Designing a minibinder against a DUF86 protein

The target is a DUF86 domain-containing protein from Bacteroidales, and the sequence used here may be a single domain of it. Its binding site is mostly helical, with aromatic and aliphatic side chains lying beside charged ones.

Target sequence: MREEIRNVGRLEHMLQAINVLLEYRDKYSETDIKNDPILFFGFAKHIEIIGEAAYKLTLEYKAQHKEAPWAPIEKMRHILVHGYYKIDKDSVMQVLKEDIEPLKPIIQKLFDEELEKHKDEI

Starting binder, 87 residues: SELEKLRRFLAEYDGPSDRREAVELAIKSMALRRALQATAGEPPDIAKLREAIELLRELEPIASEGSREQYRIVREAAEERLAEAEQ

Folding the sequences together gives this model.
Amino acid sequence: MREEIRNVGRLEHMLQAINVLLEYRDKYSETDIKNDPILFFGFAKHIEIIGEAAYKLTLEYKAQHKEAPWAPIEKMRHILVHGYYKIDKDSVMQVLKEDIEPLKPIIQKLFDEELEKHKDEI
Amino acid sequence: SELEKLRRFLAEYDGPSDRREAVELAIKSMALRRALQATAGEPPDIAKLREAIELLRELEPIASEGSREQYRIVREAAEERLAEAEQ
Repeated sequence: MREEIRNVGRLEHMLQAINVLLEYRDKYSETDIKNDPILFFGFAKHIEIIGEAAYKLTLEYKAQHKEAPWAPIEKMRHILVHGYYKIDKDSVMQVLKEDIEPLKPIIQKLFDEELEKHKDEI
Repeated sequence: SELEKLRRFLAEYDGPSDRREAVELAIKSMALRRALQATAGEPPDIAKLREAIELLRELEPIASEGSREQYRIVREAAEERLAEAEQ
């Protein structure tokens, strides 16, 4: 029970990060994002947040909800493994451009359902 | 404020690490979002730059070594941007 309530917060953190990425992604060119440390790490760290939150969801929860691609999502926590100058910035841009938007409806639905299940305990 | 409550929690909390980690994540997300918000407009939003800088300064000492460097890079870039905007 205690662990399942924490899944609500983790799903919320994923959704919040997804929404920040989608809100700001189109306000900047790819060149600007890759070359401005505020933008680059701002976006990349939010991608990392999504992966970390998904990694911390309970194994039971993820087994029950295979509609989300948990393994690829969890890999996002490693988006910054090689340090700033060794990071594959094109990989960050590919995730930002192609992988975030499809997650929103999936994670939104999961969050709404989990919040409803546990609303009296939150 | 929400930030002040989170800061007090971290200063006083010595319970299970998963609660501390949730609060650290909230501060992390708030700091990074403020930094993005500050750069969305022309000129940059000075108040949001200051908030991001303050939050990053609080985040750096409690972050892992690798993350600390990344936050420092963002904070120093934000400080430079703030100095330019205030000229």

The binder meets the target through its second and fourth helices and a loop residue just after the second. All structures and changes in binding described here come from calculation, not experiment. Each round mutates the parent, the best design so far, and a variant replaces the parent only if it is predicted to bind better.

Problem: Round 1 makes A22D/A40L. Binder A22, in helix 2, has no lasting contact with the target, while A40, in the loop, forms a backbone hydrogen bond with target Y28. What happens when both alanines grow?

Solution: The pair is predicted to stabilize the complex, and the variant becomes the parent. D22 forms a salt bridge with target R10, and L40 keeps the backbone bond while resting against target K27. Charge pairing and added nonpolar contact could both contribute.

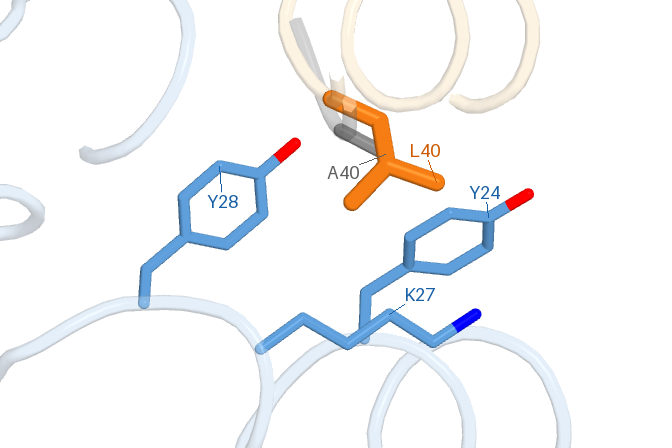
A40L beside target Y24, K27 and Y28, with the old side chain in gray, the new one in orange and target residues in blue. Here and below, any dashes link polar atoms that lie close in one sampled model; only those that persist from model to model count as bonds in the text.

Problem: Round 2 makes R33E/Q70P. Binder R33 contacts target V20 and pairs with target E23. Q70, in helix 4, lies against target F41, K45 and L80 and hydrogen-bonds to K45. How do a charge reversal and a proline fare?

Solution: Computed binding goes down, so the parent stays. E33 still reaches V20 but loses the salt bridge, and P70 keeps only F41. Placing an acid near E23 may cost something, as may replacing a long polar side chain with a ring that can strain a helix.

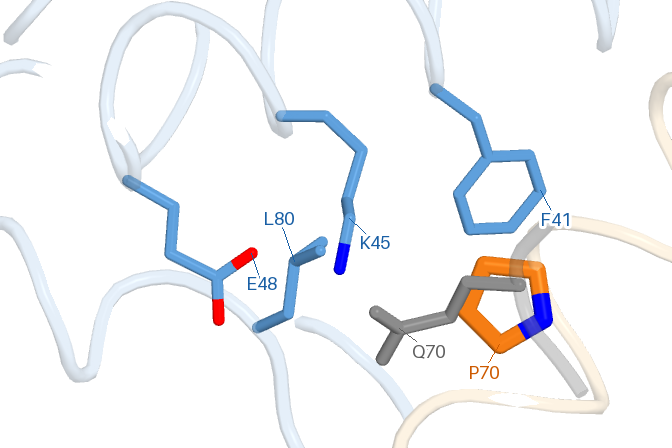
Q70P with target F41, K45, E48 and L80.

Problem: Round 3 makes A26P/R33T, both in helix 2. Binder A26 only grazes target H13, and R33 has its contacts with target V20 and E23. What does this combination do?

Solution: It is favored by the calculation, and both mutations are carried forward. P26 settles against H13, while T33 trades the arginine's contacts for a hydrogen bond to target H46. Evidently the design can do without the E23 salt bridge, and proline's effect seems to depend on its setting.

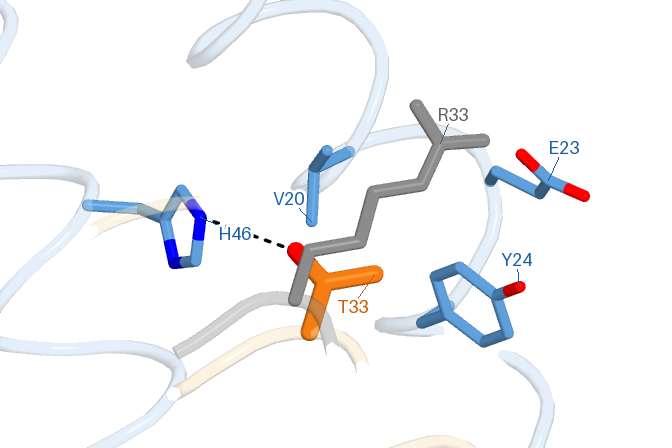
R33T with target V20, E23, Y24 and H46.

Problem: Round 4 makes L32F/T39L in helix 2. Binder L32 sits against target G42 and K45, and T39 against target I38. How does the interface respond to larger nonpolar side chains?

Solution: The variant is a better predicted binder and takes over as parent. F32 adds target F41 to its contacts. Binder L39 lies against target Y28, I38 and L39 and makes a backbone hydrogen bond with Y28. Together they probably bury more of this hydrophobic patch, helped by the room that a glycine leaves for a ring.

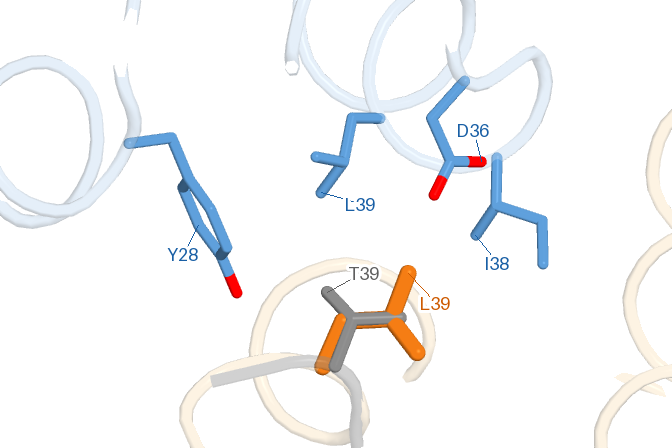
T39L with target Y28, D36, I38 and L39.

Problem: Round 5 makes D18A/I73V. Binder D18, in helix 2, now has no persistent target contact, and I73, in helix 4, brushes target P37 and F41. What comes of trimming them?

Solution: Computed binding is essentially unchanged, and the parent is kept. A18 remains out of contact and V73 is as marginal as the isoleucine, which suggests that neither side chain bears much load.

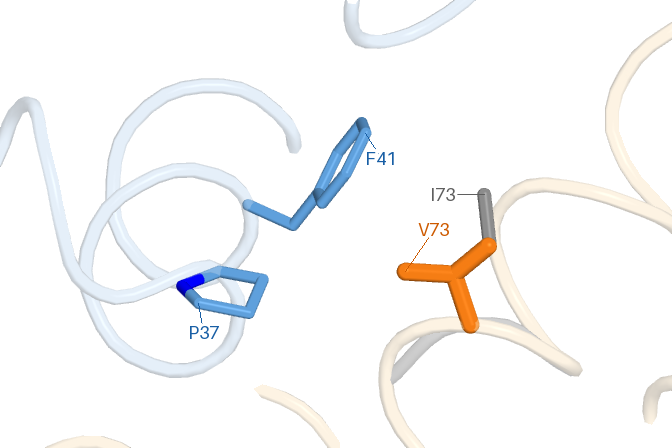
I73V near target P37 and F41.

Problem: Round 6 makes K28F/S67A. Binder K28, in helix 2, runs along target K45 and I49 and forms salt bridges with target E48 and E52. S67, in helix 4, hardly reaches K45. What is the effect of making both nonpolar?

Solution: The mutations are expected to reduce affinity and are dropped. F28 contacts target K45 and H46, the binder moves, and its F32 leaves target F41 and K45. The lost salt bridges are a likely cause, since a phenyl ring cannot complement the glutamates.

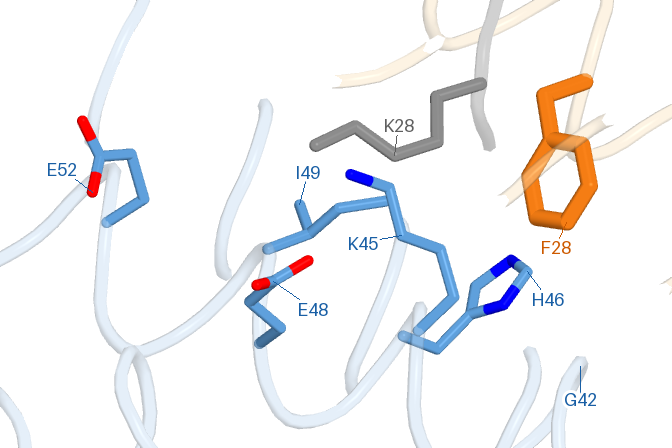
K28F among target G42, K45, H46, E48, I49 and E52.

Problem: Round 7 makes Q37F/L40I. Binder Q37, in helix 2, leans on target Y24 and hydrogen-bonds to it. L40 contacts target Y24, K27 and Y28, with a backbone bond to Y28. How do an aromatic ring and a leucine isomer suit this corner?

Solution: Computed binding goes down sharply, and the parent stands. F37 touches Y24 without the hydrogen bond. I40 keeps Y24 and K27 but loses Y28, and binder L39 also loses its backbone bond to Y28. The corner seems to need particular shapes and polar partners as well as hydrophobic bulk.

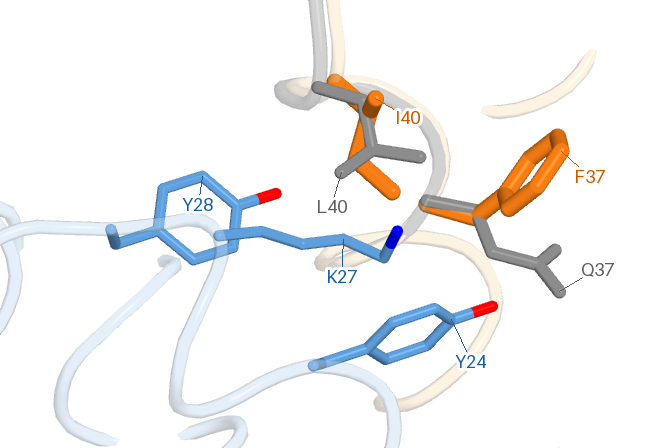
L40I and Q37F with target Y24, K27 and Y28.

Problem: Round 8 makes R19I/D22A in helix 2. Binder R19 rests against target R6, which has the same charge, and D22 pairs with target R10. What follows from neutralizing both?

Solution: The pair is strongly disfavored by the calculation and is discarded. Neither new residue holds a contact, the binder repositions, and its K28 loses target E48 and I49. Any relief of arginine repulsion is apparently outweighed, perhaps by losing the R10 salt bridge.

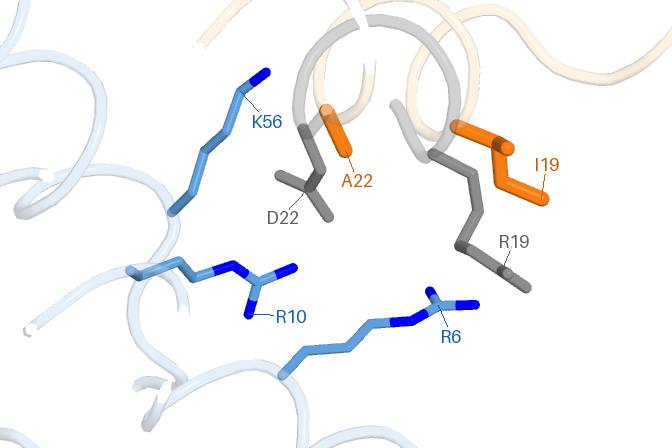
D22A and R19I with target R6, R10 and K56.

Problem: Round 9 makes L25A/A77G. Binder L25, in helix 2, contacts target I49, and A77, in helix 4, contacts target I38. How does the complex take smaller residues here?

Solution: This variant is a poorer predicted binder and is set aside. A25 only skims target H13 and K56, and G77 scarcely meets I38. The binder sits differently, and its K28 loses the bridges to target E48 and E52. The nonpolar contacts may help hold the helices in register, and glycine also tends to loosen a helix.

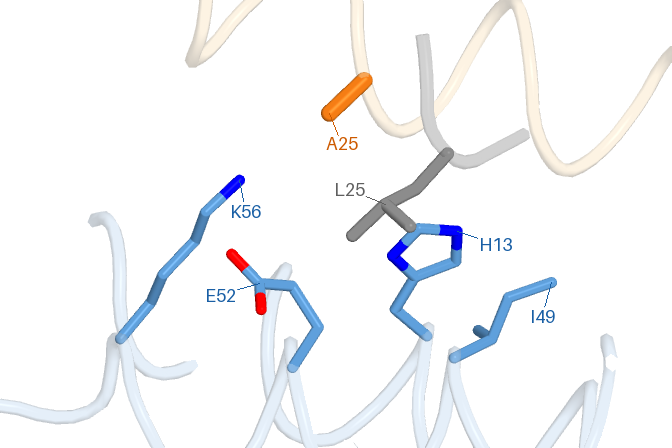
L25A with target H13, I49, E52 and K56.

Problem: Round 10 makes D22Q/K28F. Binder D22 is paired with target R10, and K28 with target E48 and E52. What happens with an amide and a ring in their places?

Solution: The change is predicted to destabilize the complex, leaving the parent in place. Q22 touches target H13 instead of bridging to R10. F28 again meets target K45 and H46, with binder F32 displaced as in round 6. That repetition points to K28F as the source of the rearrangement.

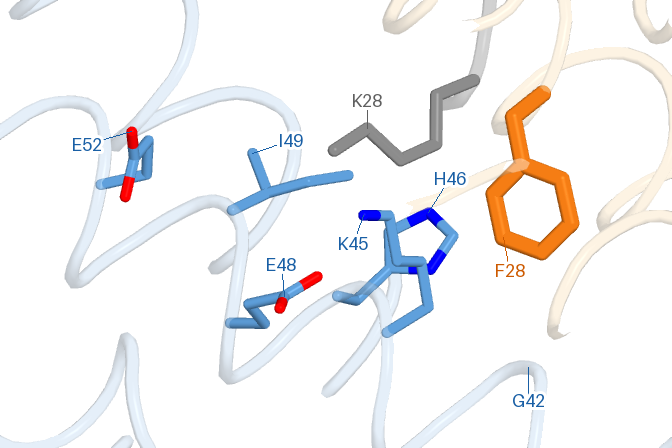
K28F, from the D22Q/K28F variant, with target K45, H46, E48, I49 and E52.

Problem: Round 11 makes E21L/A35D in helix 2. Binder E21 lies along target K56 and forms a salt bridge with it, while A35 is at the fringe of target I38. What if one position loses an acid and the other gains one?

Solution: Affinity is expected to fall steeply, and the variant is rejected. The calculation cannot place the binder reliably, so its new contacts are unknown. Leucine cannot form the K56 bridge, and aspartate may be costly beside a hydrophobic patch, but these explanations are tentative.

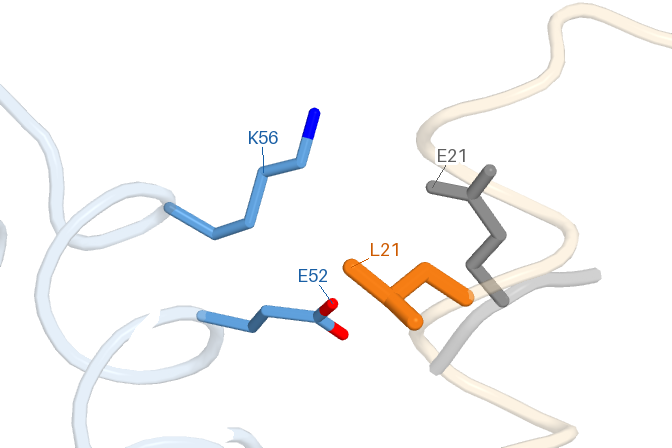
E21L with target E52 and K56.

Problem: Round 12 makes D22L/Q37E. Binder D22 bridges to target R10, and Q37 hydrogen-bonds to target Y24. How does this redistribution of charge along helix 2 turn out?

Solution: The result is a far poorer predicted binder, with no trustworthy bound arrangement, and the parent remains. L22 cannot pair with R10, and E37 would put a charge against the tyrosine. Either could be responsible.

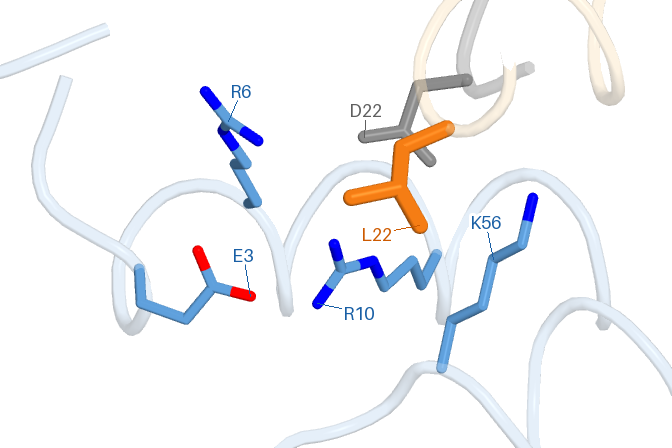
D22L, superposed on the parent, with target E3, R6, R10 and K56.

Problem: Round 13 makes L25K/F32Y. Binder L25 contacts target I49, and F32 covers target F41, G42 and K45. What do more polar side chains do here?

Solution: The calculation disfavors them heavily, and neither is kept. The binder's placement is too uncertain to read contacts from. Plausibly, a lysine charge beside I49 or a tyrosine hydroxyl in the middle of the interface is hard to bury.

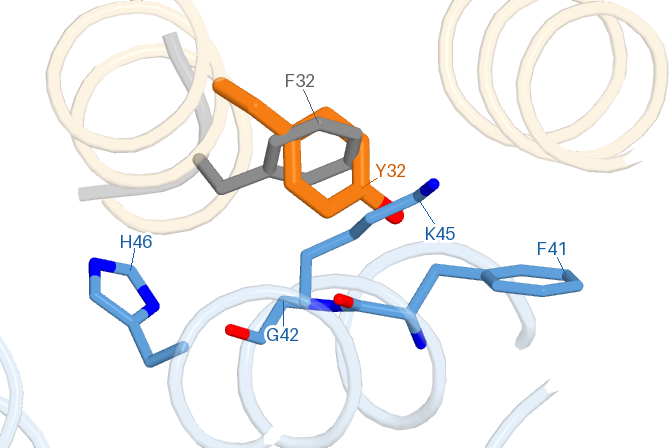
F32Y, superposed on the parent, with target F41, G42, K45 and H46.

Problem: Round 14 makes L40N/Q70A. Binder L40 spans target Y24, K27 and Y28, while Q70 contacts target F41, K45 and L80 and hydrogen-bonds to K45. Which way does binding move?

Solution: Computed binding goes down by a wide margin, so the parent continues. N40 keeps Y24 and the Y28 backbone bond but gives up the packing with K27 and Y28. A70 is left just grazing F41, and the binder shifts. Lost surface contact at both sites probably contributes.

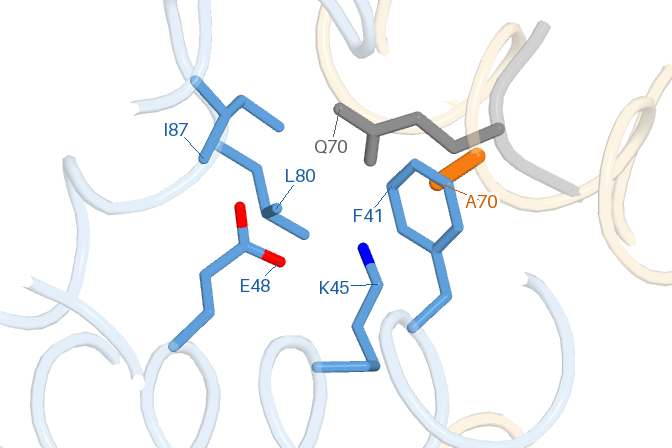
Q70A with target F41, K45, E48, L80 and I87.

Problem: Round 15 makes K28M/L39T. Binder K28 contacts target K45 and I49 and bridges to target E48 and E52. Binder L39 nestles among target Y28, I38 and L39. What results from a methionine and a return to threonine?

Solution: The pair is expected to reduce affinity and is not adopted. M28 preserves the K45 and I49 contacts without the salt bridges. T39 hydrogen-bonds to Y28 but packs only with I38. This is consistent with position 28 needing charge as well as length, and position 39 needing nonpolar bulk, though the effects are not separated.

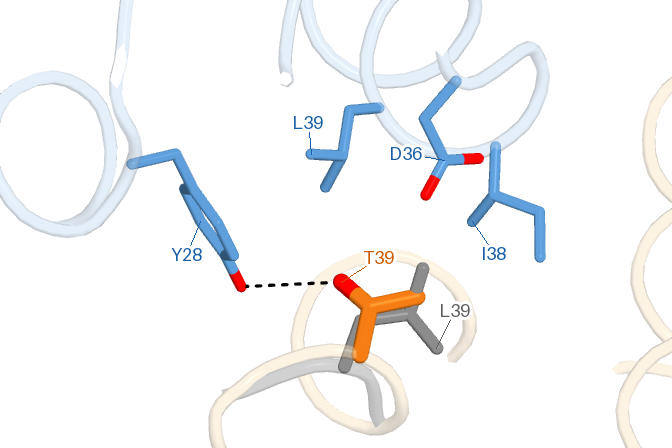
Binder L39T with target Y28, D36, I38 and L39.

Problem: Round 16 makes R19I/V74L. Binder R19 lies against target R6, and V74, in helix 4, touches target I38 and F41. How do these aliphatic replacements perform?

Solution: They are predicted to destabilize the complex, and the parent is retained. I19 hardly meets R6 and L74 loses F41. Binder D18 gains a salt bridge to R6, but binder L39 loses its hold on target Y28. Valine may simply fit better, although R19I, which was also in round 8, could share the blame.

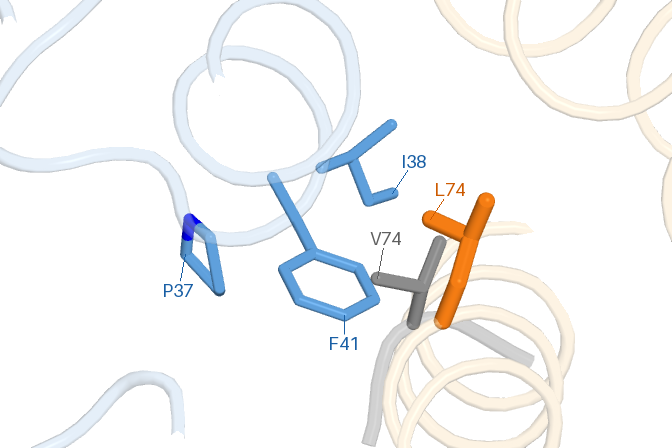
V74L with target P37, I38 and F41.

Problem: Round 17 makes L36I/R81D. Binder L36, in helix 2, sits against target L39, G42 and F43 and has a backbone bond to target Y28. R81, in helix 4, pairs with target D36 and touches target I38. What do an isomer swap and a charge reversal bring?

Solution: Computed binding drops greatly, no dependable model of the complex emerges, and the variant is discarded. D81 would face another aspartate, and isoleucine, which branches next to the backbone, may fit the leucine's space badly. Both reasons are conjecture.

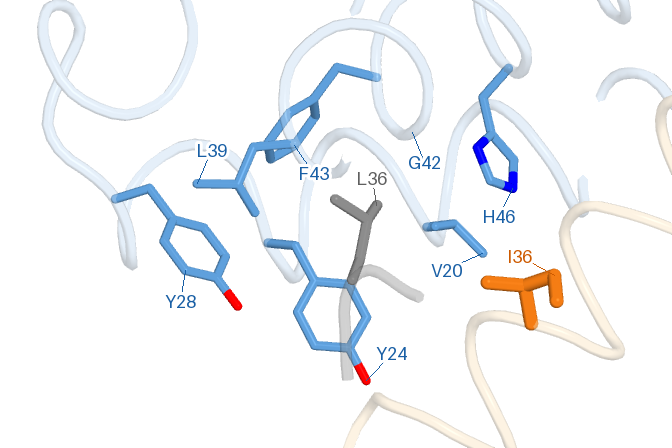
L36I, superposed on the parent, with target Y24, Y28, L39, G42 and F43.

Problem: Round 18 makes L40N/Q70M. Binder L40 contacts target Y24, K27 and Y28, and Q70 reaches target F41, K45 and L80. What happens when the loop asparagine is combined with a long nonpolar residue at 70?

Solution: The variant is a much poorer predicted binder, and the parent stays. M70 keeps F41 and K45 but loses L80 and the K45 hydrogen bond, while N40 behaves as in round 14. The large loss in both rounds casts suspicion on L40N, but both also remove the hydrogen bond made by Q70.

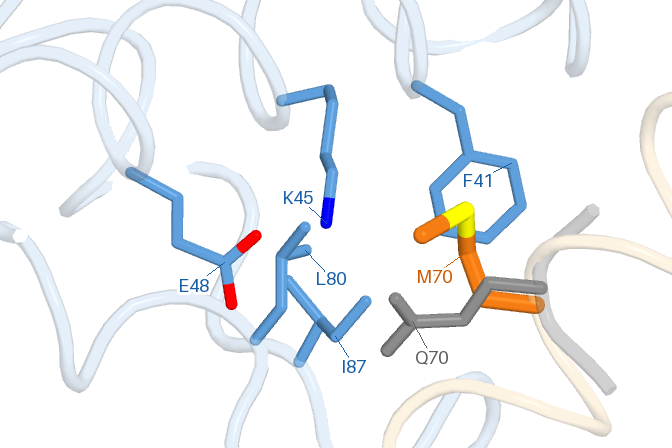
Q70M with target F41, K45, E48, L80 and I87.

The best design overall comes from round 4 and carries A22D/A26P/L32F/R33T/T39L/A40L. It is predicted to bind far better than the start, with a confidently modelled interface.

Final binder: SELEKLRRFLAEYDGPSDRREDVELPIKSMAFTRALQALLGEPPDIAKLREAIELLRELEPIASEGSREQYRIVREAAEERLAEAEQ

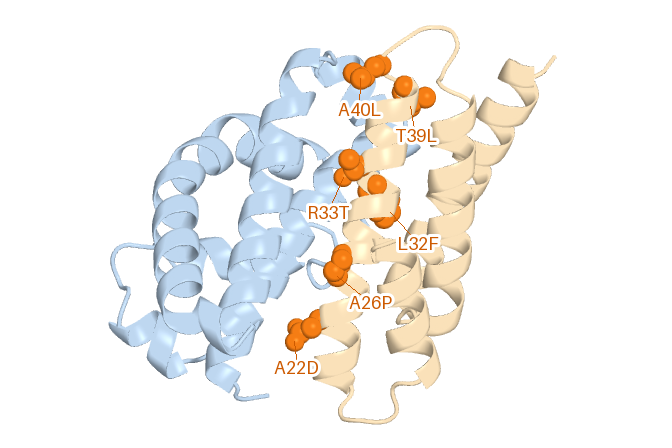
The final complex, with the target in pale blue, the binder in pale orange and side chains that differ from the start as orange spheres.

Because mutations came in pairs, preferences at single positions are inferences. The predictions favor a nonpolar core over target Y28, I38, L39, F41, G42 and F43, supplied by binder F32, L36, L39, V74 and A77. They also favor binder L40 against target Y24, K27 and Y28, and binder L25 on target I49.

Around that core, they favor complementary charges: binder acids at 21 and 22 for target K56 and R10, lysine at 28 for target E48 and E52, and arginine at 81 for target D36. Binder Q37, T33 and Q70 provide neutral hydrogen bonds to target Y24, H46 and K45, respectively, and binder P26 rests on target H13. Binder positions 18 and 73 appear tolerant of trimming.

The calculations argue against removing those paired charges, adding polar groups to the core, shrinking its side chains, or assuming that leucine, isoleucine and valine are interchangeable.